# Tuning an antibody Fv against a bacterial response regulator

The target, a two-component system response regulator from an Acidobacteriota bacterium: MALMPGKAKILVIDDDDKALGIARRQLEAAGYDVITSESALKLPVIVQREKPDLVLLDVEMPALRGEHVLELSKMFDFLRNIPIVLHSAKSDEELQALVAKSSARGYIRKTANHLAFIQQIEKYVLDSTQGGA

The starting Fv, numbered sequentially along each chain: VH: EVQLQESGPSLVKPSQTLSLTCSVTGDSVSSDDWSWIRKFPGNKLEYMGYIFDTGRVDYHPSLKSRISITRDTSKNQYYLQLNSVTTEDTATYYCASMTNPVWGAGTTVTVSS VL: DIVLTQSPATLSVTPGDSVSLSCRASQSVIFYLHWYQQKSHESPRLLIKYTSDLASGIPSRFSGSGSGTDFTLSINSVETEDFGMYFCQQSISLPLTFGGGTKLEIK

A model of the two together, with the target as the first chain:
Amino acid sequence: MALMPGKAKILVIDDDDKALGIARRQLEAAGYDVITSESALKLPVIVQREKPDLVLLDVEMPALRGEHVLELSKMFDFLRNIPIVLHSAKSDEELQALVAKSSARGYIRKTANHLAFIQQIEKYVLDSTQGGA
Amino acid sequence: EVQLQESGPSLVKPSQTLSLTCSVTGDSVSSDDWSWIRKFPGNKLEYMGYIFDTGRVDYHPSLKSRISITRDTSKNQYYLQLNSVTTEDTATYYCASMTNPVWGAGTTVTVSS
Amino acid sequence: DIVLTQSPATLSVTPGDSVSLSCRASQSVIFYLHWYQQKSHESPRLLIKYTSDLASGIPSRFSGSGSGTDFTLSINSVETEDFGMYFCQQSISLPLTFGGGTKLEIK
């Protein structure tokens, strides 16, 4: 009996088309169902509609700051059970501070190589589906 | 450059169906989310509904029983149908993209006997 | 539905004045609040997106501020082309909604 990780749905939000394309290809190759958006405008509606298992969120978008991630988490009850993971080129120190101030489950640096990226995604998805935090 | 143009009748009788077309150029109708918006006399604006890039639709709850939004990717158009119109449906109707956003010029529809 | 209440309904000013227009939401929209201008016989034009981000081609005399439920559009030194209707719009929840508008008119 084998667990099939390919049914998990990941929402990737990033205003950089190249970054979205790279993330989509990496995650689809690892068997995930991927939804992408270039705009933070759609985030609350997409999450309510698609109910993803994980949200990978770029924090360097002009209209989305760490304080707004916190308010999003508090405002949408259903987001409390869907991990938001920050995806950024910021330093570990900066991202740790953002996570500490928010309901974000964690972060992945954009400097992570492909293997590290997928391993971290797998960890967050596993924690989400098992009720771990 | 994305451009939108509404077309359809300017006068519709009560109880008839209002049918409008939005013609899109400069982008594919399947690559964005699109909406129909109307402006009533008195300057109130109302989103009527949306057709998403996936082809899914969502409608304003007050219109749900009589509205239909569809698209035709081969013609690069999307459509509004509003059934059983009354004089309260008199408005200027706009199509709009949701991402950039870009609005059409609008078309005024009067519902009158 | 999220109700957006704009005040004042009408604002009469002389060109050169600086003004502020208010938009209050019935529940938090975080930063998902946008401002449109509509002049007579024109379609609405986006001025400000995401509370404070100036849309492409919009003069810097326009600015936006606020968060949560209370938002402001400011026009520094009103010009004659600025007269018309101003609407706020929220995009955090379906149905998307507009405020009732503020008419900016010449005194």
């Amino acid at each position: 009996m084998a667990l099939m990780p390919g049914k998990a749905k990941i929402l990737v939000i990033d205003d950089d088309d190249k970054a979205l394309g790279i993330a989509r290809r990496q995650l689809e190759a690892a068997g995930y169902d991927v939804i992408t958006s270039e705009s933070a405008l759609k985030l609350p509606v997409i999450v309510q509609r698609e109910k993803p298992d994980l949200v990978l969120l770029d924090v360097e978008m002009p209209a989305l700051r760490g304080e707004h991630v916190l308010e999003l988490s508090k405002m949408f009850d259903f987001l409390r059970n869907i991990p938001i993971v920050l995806h950024s080129a910021k330093s570990d120190e900066e991202l740790q501070a953002l996570v500490a101030k928010s309901s974000a489950r964690g972060y992945i640096r954009k400097t992570a190589n492909h293997l590290a990226f997928i391993q971290q995604i797998e960890k967050y998805v596993l924690d989400s589906t098992q009720g771990g935090a | 450059e994305v451009q939108l143009q509404e077309s359809g009748p300017s006068l519709v009788k009560p109880s008839q169906t209002l049918s409008l077309t939005c013609s899109v150029t400069g982008d594919s109708v399947s690559s964005d989310d699109w909406s129909w918006i109307r402006k009533f006399p008195g300057n109130k604006l109302e989103y009527m509904g949306y057709i998403f890039d996936t082809g899914r639709v969502d409608y304003h709850p007050s219109l749900k029983s009589r509205i239909s939004i569809t698209r035709d990717t081969s013609k690069n158009q999307y459509y509004l149908q509003l059934n059983s119109v009354t004089t309260e449906d008199t408005a200027t109707y706009y199509c709009a993209s949701m991402t950039n956003p870009v609005w059409g010029a609008g078309t005024t529809v009067t519902v009158s006997s | 539905d999220i109700v957006l209440t704009q005040s004042p309904a009408t604002l009469s000013v002389t060109p050169g004045d600086s003004v502020s227009l208010s938009c209050r939401a019935s529940q938090s929209v975080i930063f998902y609040l946008h401002w449109y201008q509509q002049k007579s016989h024109e379609s609405p034009r986006l001025l400000i997106k995401y509370t404070s981000d100036l849309a492409s081609g919009i003069p810097s005399r326009f600015s936006g501020s606020g968060s949560g439920t209370d938002f402001t559009l400011s026009i520094n030194s009103v010009e004659t082309e600025d007269f018309g209707m101003y609407f706020c719009q929220q995009s955090i929840s379906l149905p998307l909604t507009f405020g009732g508008g503020t008419k900016l008119e010449i005194k």

All structures and binding outcomes here are computed predictions, with no experiment behind them.

## CDR-H2 and the light-chain loops

Q: True or false: heavy D53->K (CDR-H2) with light F31->I (CDR-L1) costs the Fv some predicted binding.

A: True. Neither this mutant nor the starting design docks convincingly, so contacts cannot explain the loss. The start remains the parent sequence, which changes only when a mutant improves on it.

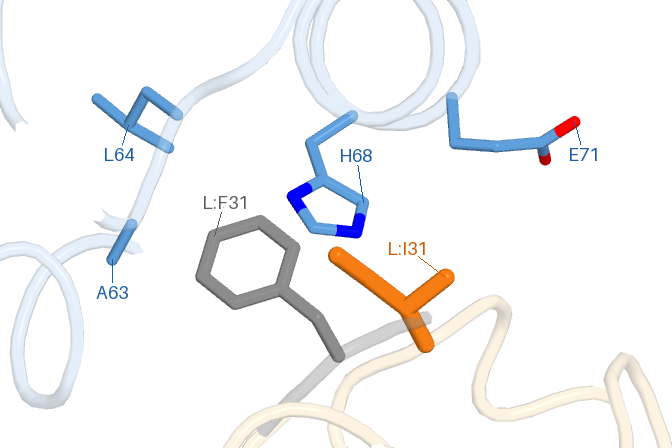
Light F31->I near target A63, L64, H68 and E71, with the old side chain gray, the new one orange and the target blue. Here and below, any dashes link polar atoms that lie close in one sampled model; the discussion ignores those that don't recur across predictions.

Q: In short, what should heavy F52->L (CDR-H2), light F31->Y and light S91->R (CDR-L3) do to binding?

A: They are expected to diminish it. An aromatic ring is removed, a hydroxyl added and a charge introduced, but without a reliable pose none can be blamed.

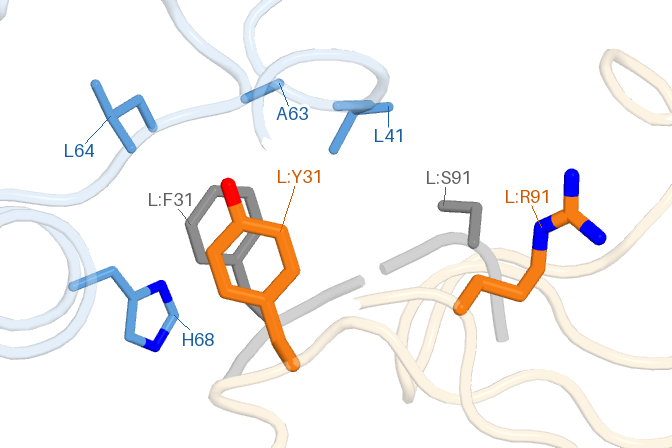
Light F31->Y and S91->R near target L41, A63, L64 and H68.

Q: How do light Y32->V (CDR-L1) and L94->F (CDR-L3) affect binding strength?

A: Predicted strength decreases. One side chain shrinks and the other grows, and the model still cannot place the Fv.

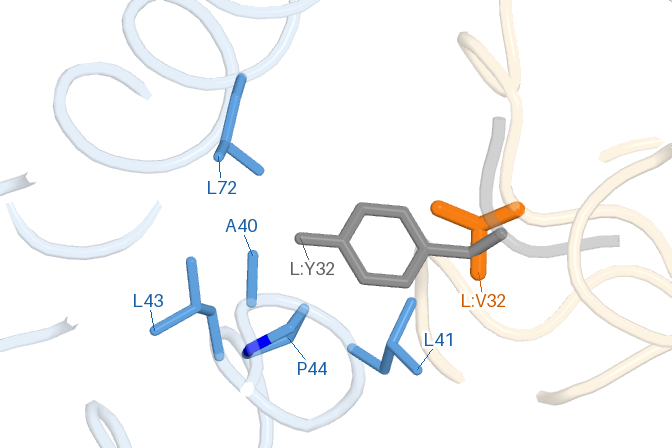
Light Y32->V near target A40, L41, P44 and L72.

Q: Is heavy T54->R, in CDR-H2, a stronger binder, a weaker binder or no change?

A: Essentially no predicted change. The long, positive side chain does not settle the docking by itself and is not kept.

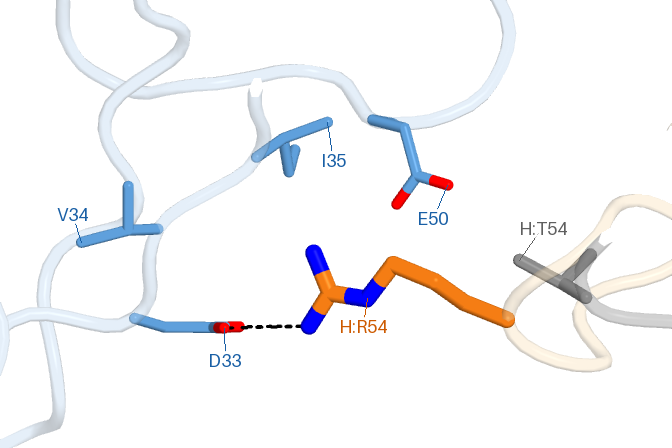
Heavy T54->R near target D33, V34, I35 and E50.

Q: True or false: light Y50->D, in CDR-L2, lowers predicted binding.

A: True. A broad ring becomes a small acid, though the uncertain pose leaves the cause open.

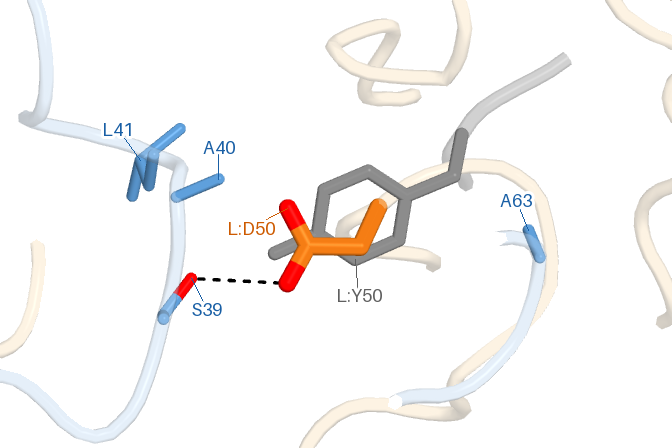
Light Y50->D near target S39, A40, L41 and A63.

Q: What is the expected effect of heavy T54->R together with heavy R56->D, both in CDR-H2?

A: Enhanced binding is expected, and a credible pose emerges. Heavy R54 forms a salt bridge with target E50, and heavy D56 forms one with target R49, despite lying near the like-charged E50. Since T54->R alone changed little, reversing the charge at heavy 56 makes the difference here, perhaps by removing repulsion from target R49. Both substitutions enter the parent sequence.

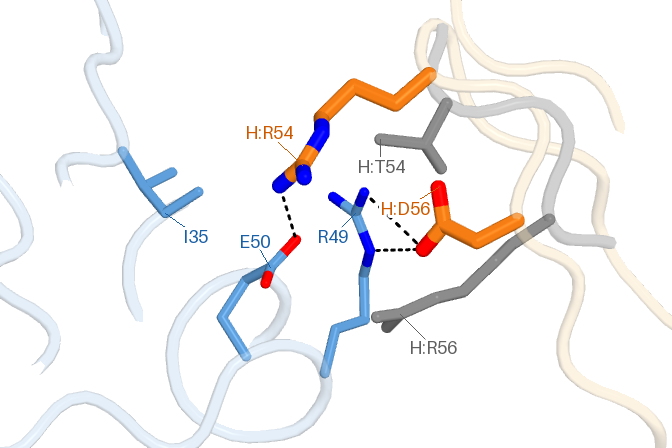
Heavy T54->R and R56->D near target I35, R49 and E50.

## The light chain and the target's helices

Q: Identify the impact of light L94->T on binding.

A: Predicted strength falls sharply. In the parent sequence, light L94 rests against target V45 and Q48, and its backbone hydrogen-bonds to Q48. The mutant no longer docks reliably, suggesting that threonine is too short or polar for this spot.

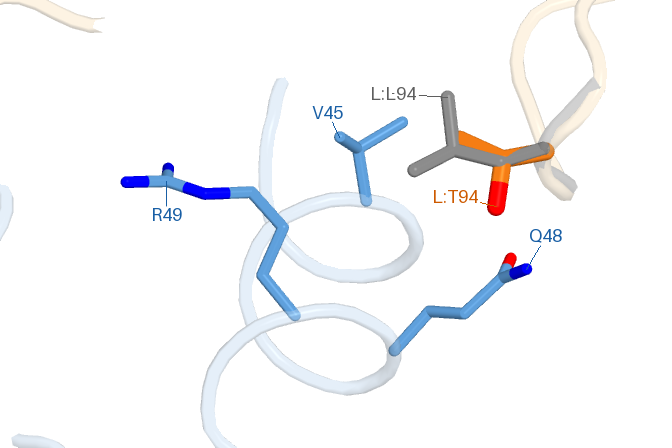
Light L94->T, laid onto the parent's pose, near target V45, Q48 and R49.

Q: Stronger, weaker or unchanged: where do heavy R54->L and light Y32->E belong?

A: Much weaker, by prediction, with no dependable pose. Heavy R54 had paired with target E50, while light Y32 covered target L41, P44 and L72 and hydrogen-bonded to the A40 backbone. Losing the salt bridge or putting an acid on a nonpolar patch could each be responsible.

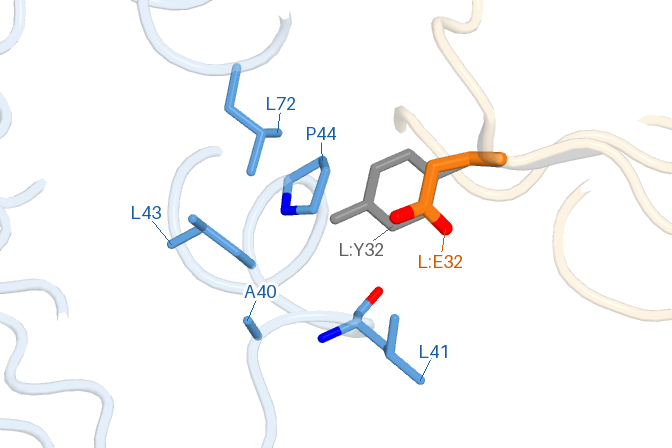
Light Y32->E, laid onto the parent's pose, near target A40, L41, P44 and L72.

Q: True or false: heavy P101->L (CDR-H3) with light T51->A (CDR-L2) costs binding.

A: False; predicted binding is roughly retained. Neither position consistently touches the target, before or after. Light S93 and L94 lose their contacts with target Q48 at little apparent cost. The parent sequence stands.

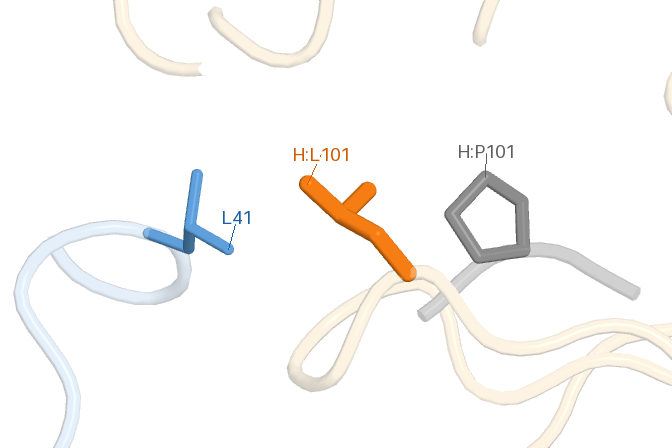
Heavy P101->L near target L41.

Q: Briefly, what do heavy F52->Y and light F31->V do?

A: They are expected to diminish binding greatly. Heavy F52 had leaned on target R49 and light F31 on target H68, and now the docking becomes uncertain. The added hydroxyl may fit poorly, or valine may be too short.

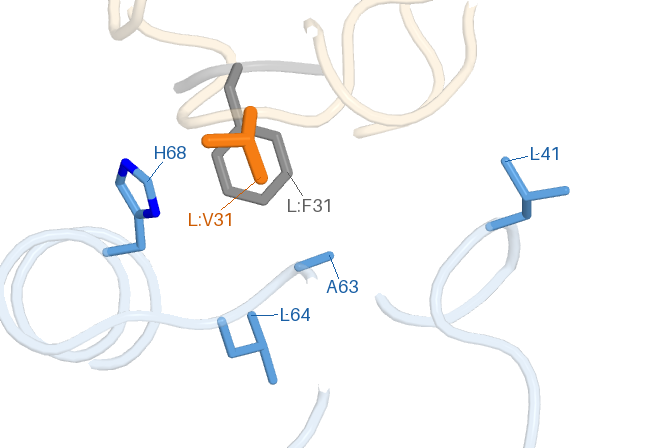
Light F31->V near target L41, A63, L64 and H68.

Q: How does binding respond to light F31->I, Y32->F and Y50->P?

A: Predicted strength increases. Light I31 keeps the contact with target H68, and light P50 the one with target L41. Light F32 still covers target L41 and P44 but gives up L72 and the hydrogen bond to A40. Heavy R54 also comes near the like-charged target K9. These contacts do not explain the gain, and no single substitution can be credited. All three join the parent sequence.

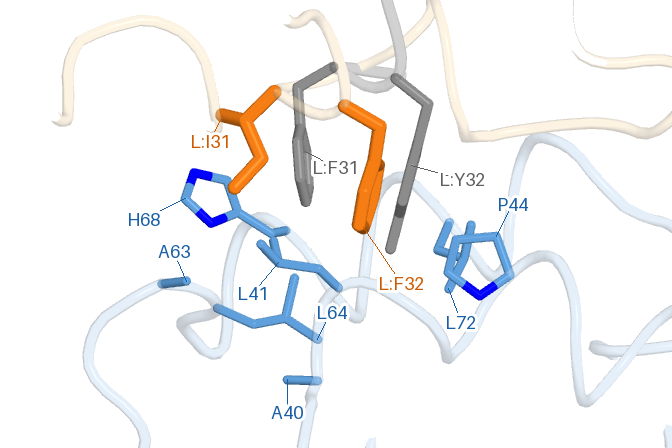
Light Y32->F and F31->I near target A40, L41, P44, H68 and L72.

## CDR-H2 and the target's strands

Q: Which bin does heavy D53->K fall into: stronger, weaker or no change?

A: A stronger predicted binder, and it is carried forward. Heavy D53 had no lasting contact, whereas lysine just reaches target T36; light P50 also picks up target A63. Longer reach may help, as may removing an acid near target D33 and E38. This substitution was part of a weaker mutant earlier, so context seems to matter.

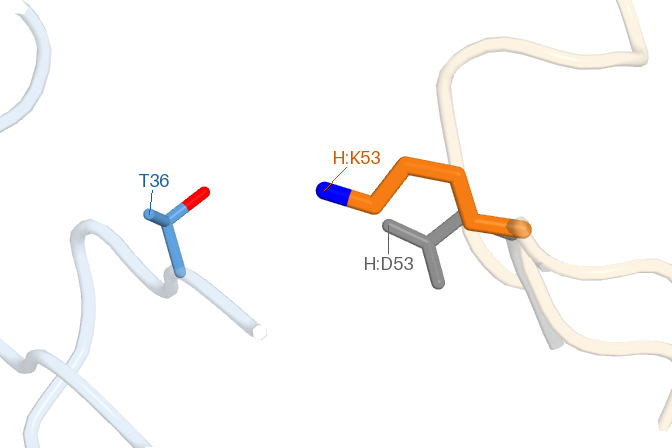
Heavy D53->K near target T36.

Q: True or false: heavy V57->I (CDR-H2) with heavy P101->L weakens binding.

A: False; the Fv gains predicted binding, and both are kept. Neither old residue held a steady contact. Now the heavy I57 backbone hydrogen-bonds to target R49 and heavy L101 grazes target L41, while light L94 loses contact with R49. A backbone bond hints at a shift in the loop, but the two substitutions cannot be separated.

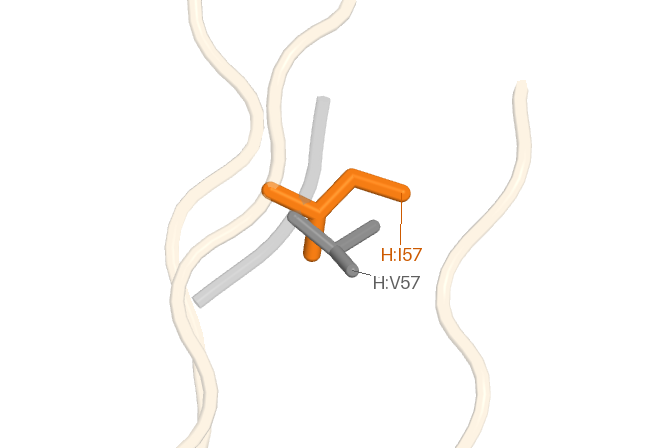
Heavy V57->I, with no target residue close enough to be drawn.

Q: What should we expect from heavy R54->T and light F32->Y?

A: Greatly diminished binding is expected. By now heavy R54 forms salt bridges with target D33 and E50, hydrogen-bonds to the V34 backbone and lies against I35. Threonine only brushes E50. Light Y32 keeps target L41 and P44 but loses L72, and light I31 leaves target L64. New contacts from heavy K53 to target T36 and light I30 to target M75 do not compensate. The arginine's lost network is the likelier cause, though it is not isolated.

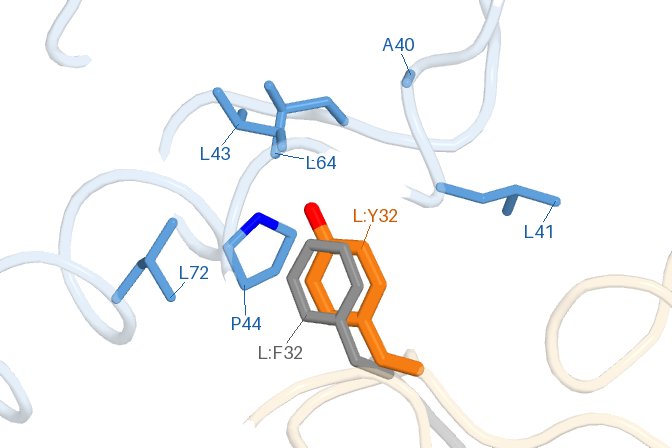
Light F32->Y near target L41, P44, L64 and L72.

## Heavy and light contacts around the target's P44 helix

Q: Identify the impact of heavy F52->Y and light F32->L.

A: Predicted strength drops steeply, and no reliable pose remains. Heavy F52 had covered target V45, I46 and R49, and light F32 target L41, P44 and L72. Both patches probably suit a broad, nonpolar ring. Heavy Y52 has now appeared in two much weaker mutants, but never alone.

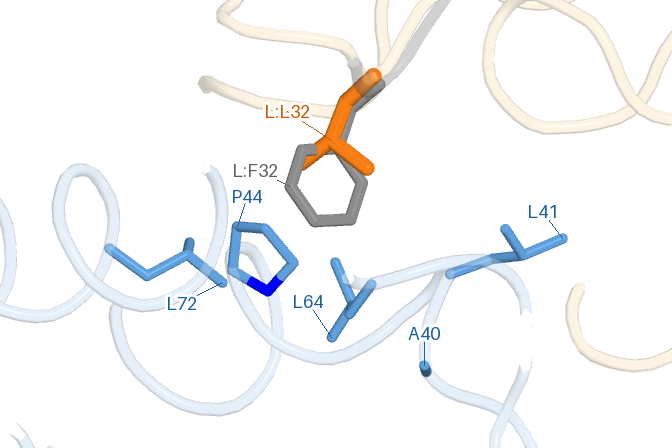
Light F32->L, laid onto the parent's pose, near target L41, P44, L64 and L72.

Q: Sort heavy D33->Q (CDR-H1), heavy R54->S and light I92->V (CDR-L3): stronger, weaker or unchanged?

A: A far weaker predicted binder. Heavy Q33 loses the salt bridge to target K42 and only skims target I46; heavy D32 loses its K42 bridge too. Heavy S54 trades the arginine's network for a faint touch on target E50. Light V92 keeps target P44 and M75, and there is new packing from heavy M98 on target K42 and light I30 on M75. The lost charge pairs probably dominate.

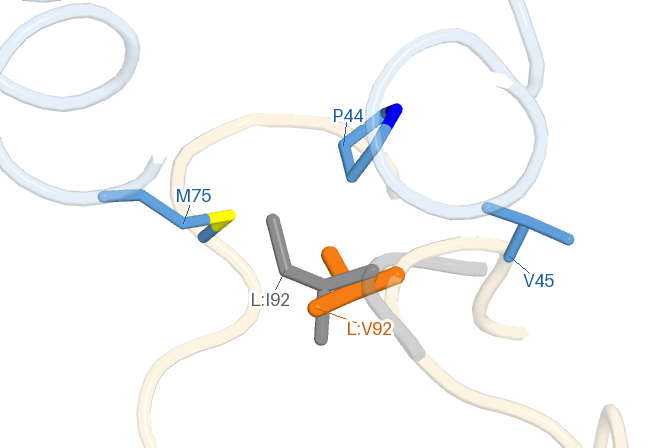
Light I92->V near target P44, V45 and M75.

Q: True or false: light I31->Q with light I92->Y costs binding.

A: True, predicted binding declines. Light Q31 lets go of target L64 and H68, and light Y92 keeps target P44 but loses M75. Light K49 and P50 also slip off target L41 and A63 respectively, although light L94 regains target R49. Thinner nonpolar packing is a plausible cause, and the parent sequence stands.

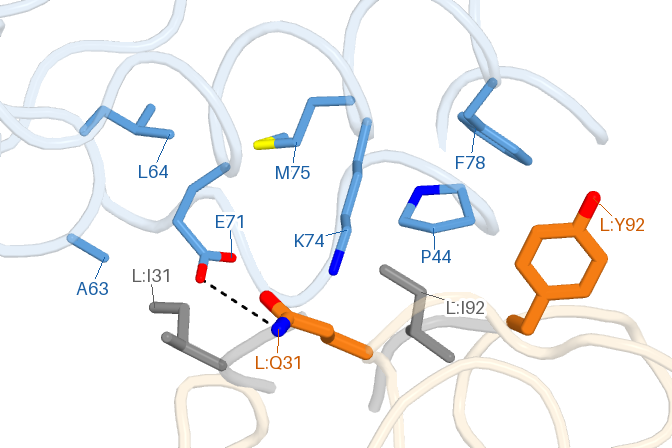
Light I92->Y and I31->Q near target P44, L64, E71 and M75.

## The whole interface

The best design carries heavy D53->K, T54->R, R56->D, V57->I and P101->L, plus light F31->I, Y32->F and Y50->P. It has a confidently modelled interface and is predicted to bind far better than the start.

Its sequence: VH: EVQLQESGPSLVKPSQTLSLTCSVTGDSVSSDDWSWIRKFPGNKLEYMGYIFKRGDIDYHPSLKSRISITRDTSKNQYYLQLNSVTTEDTATYYCASMTNLVWGAGTTVTVSS VL: DIVLTQSPATLSVTPGDSVSLSCRASQSVIIFLHWYQQKSHESPRLLIKPTSDLASGIPSRFSGSGSGTDFTLSINSVETEDFGMYFCQQSISLPLTFGGGTKLEIK

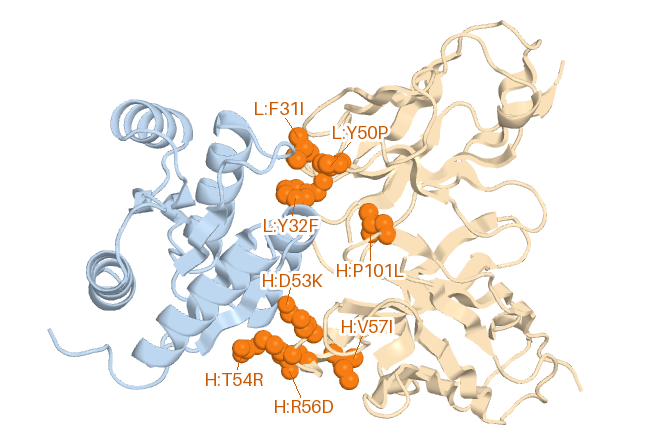
The final complex, with the target pale blue, the Fv pale orange and side chains that differ from the start as orange spheres.

On the heavy chain, the predictions favor complementary charges. Heavy R54 reaches target D33 and E50, and heavy K53 hydrogen-bonds to target T36. Heavy D32 and D33 pair with target K42. Acids also surround target R49, with heavy D56 packed against it and heavy D58 making the salt bridge in this model. Heavy F52 supplies a nonpolar ring over target V45 and I46.

On the light chain, they favor nonpolar side chains: F32 over target L41, P44 and L72, I31 against L64 and H68, P50 on L41 and A63, I92 on P44 and M75, and L94 on V45.

The clearest thing to avoid is threonine at light 94, which is costly alone. Mostly from combined substitutions, the predictions also argue against polar or charged residues on the light chain's nonpolar patch, smaller side chains at light 32, tyrosine at heavy 52, and giving up the charges at heavy 33 and 54.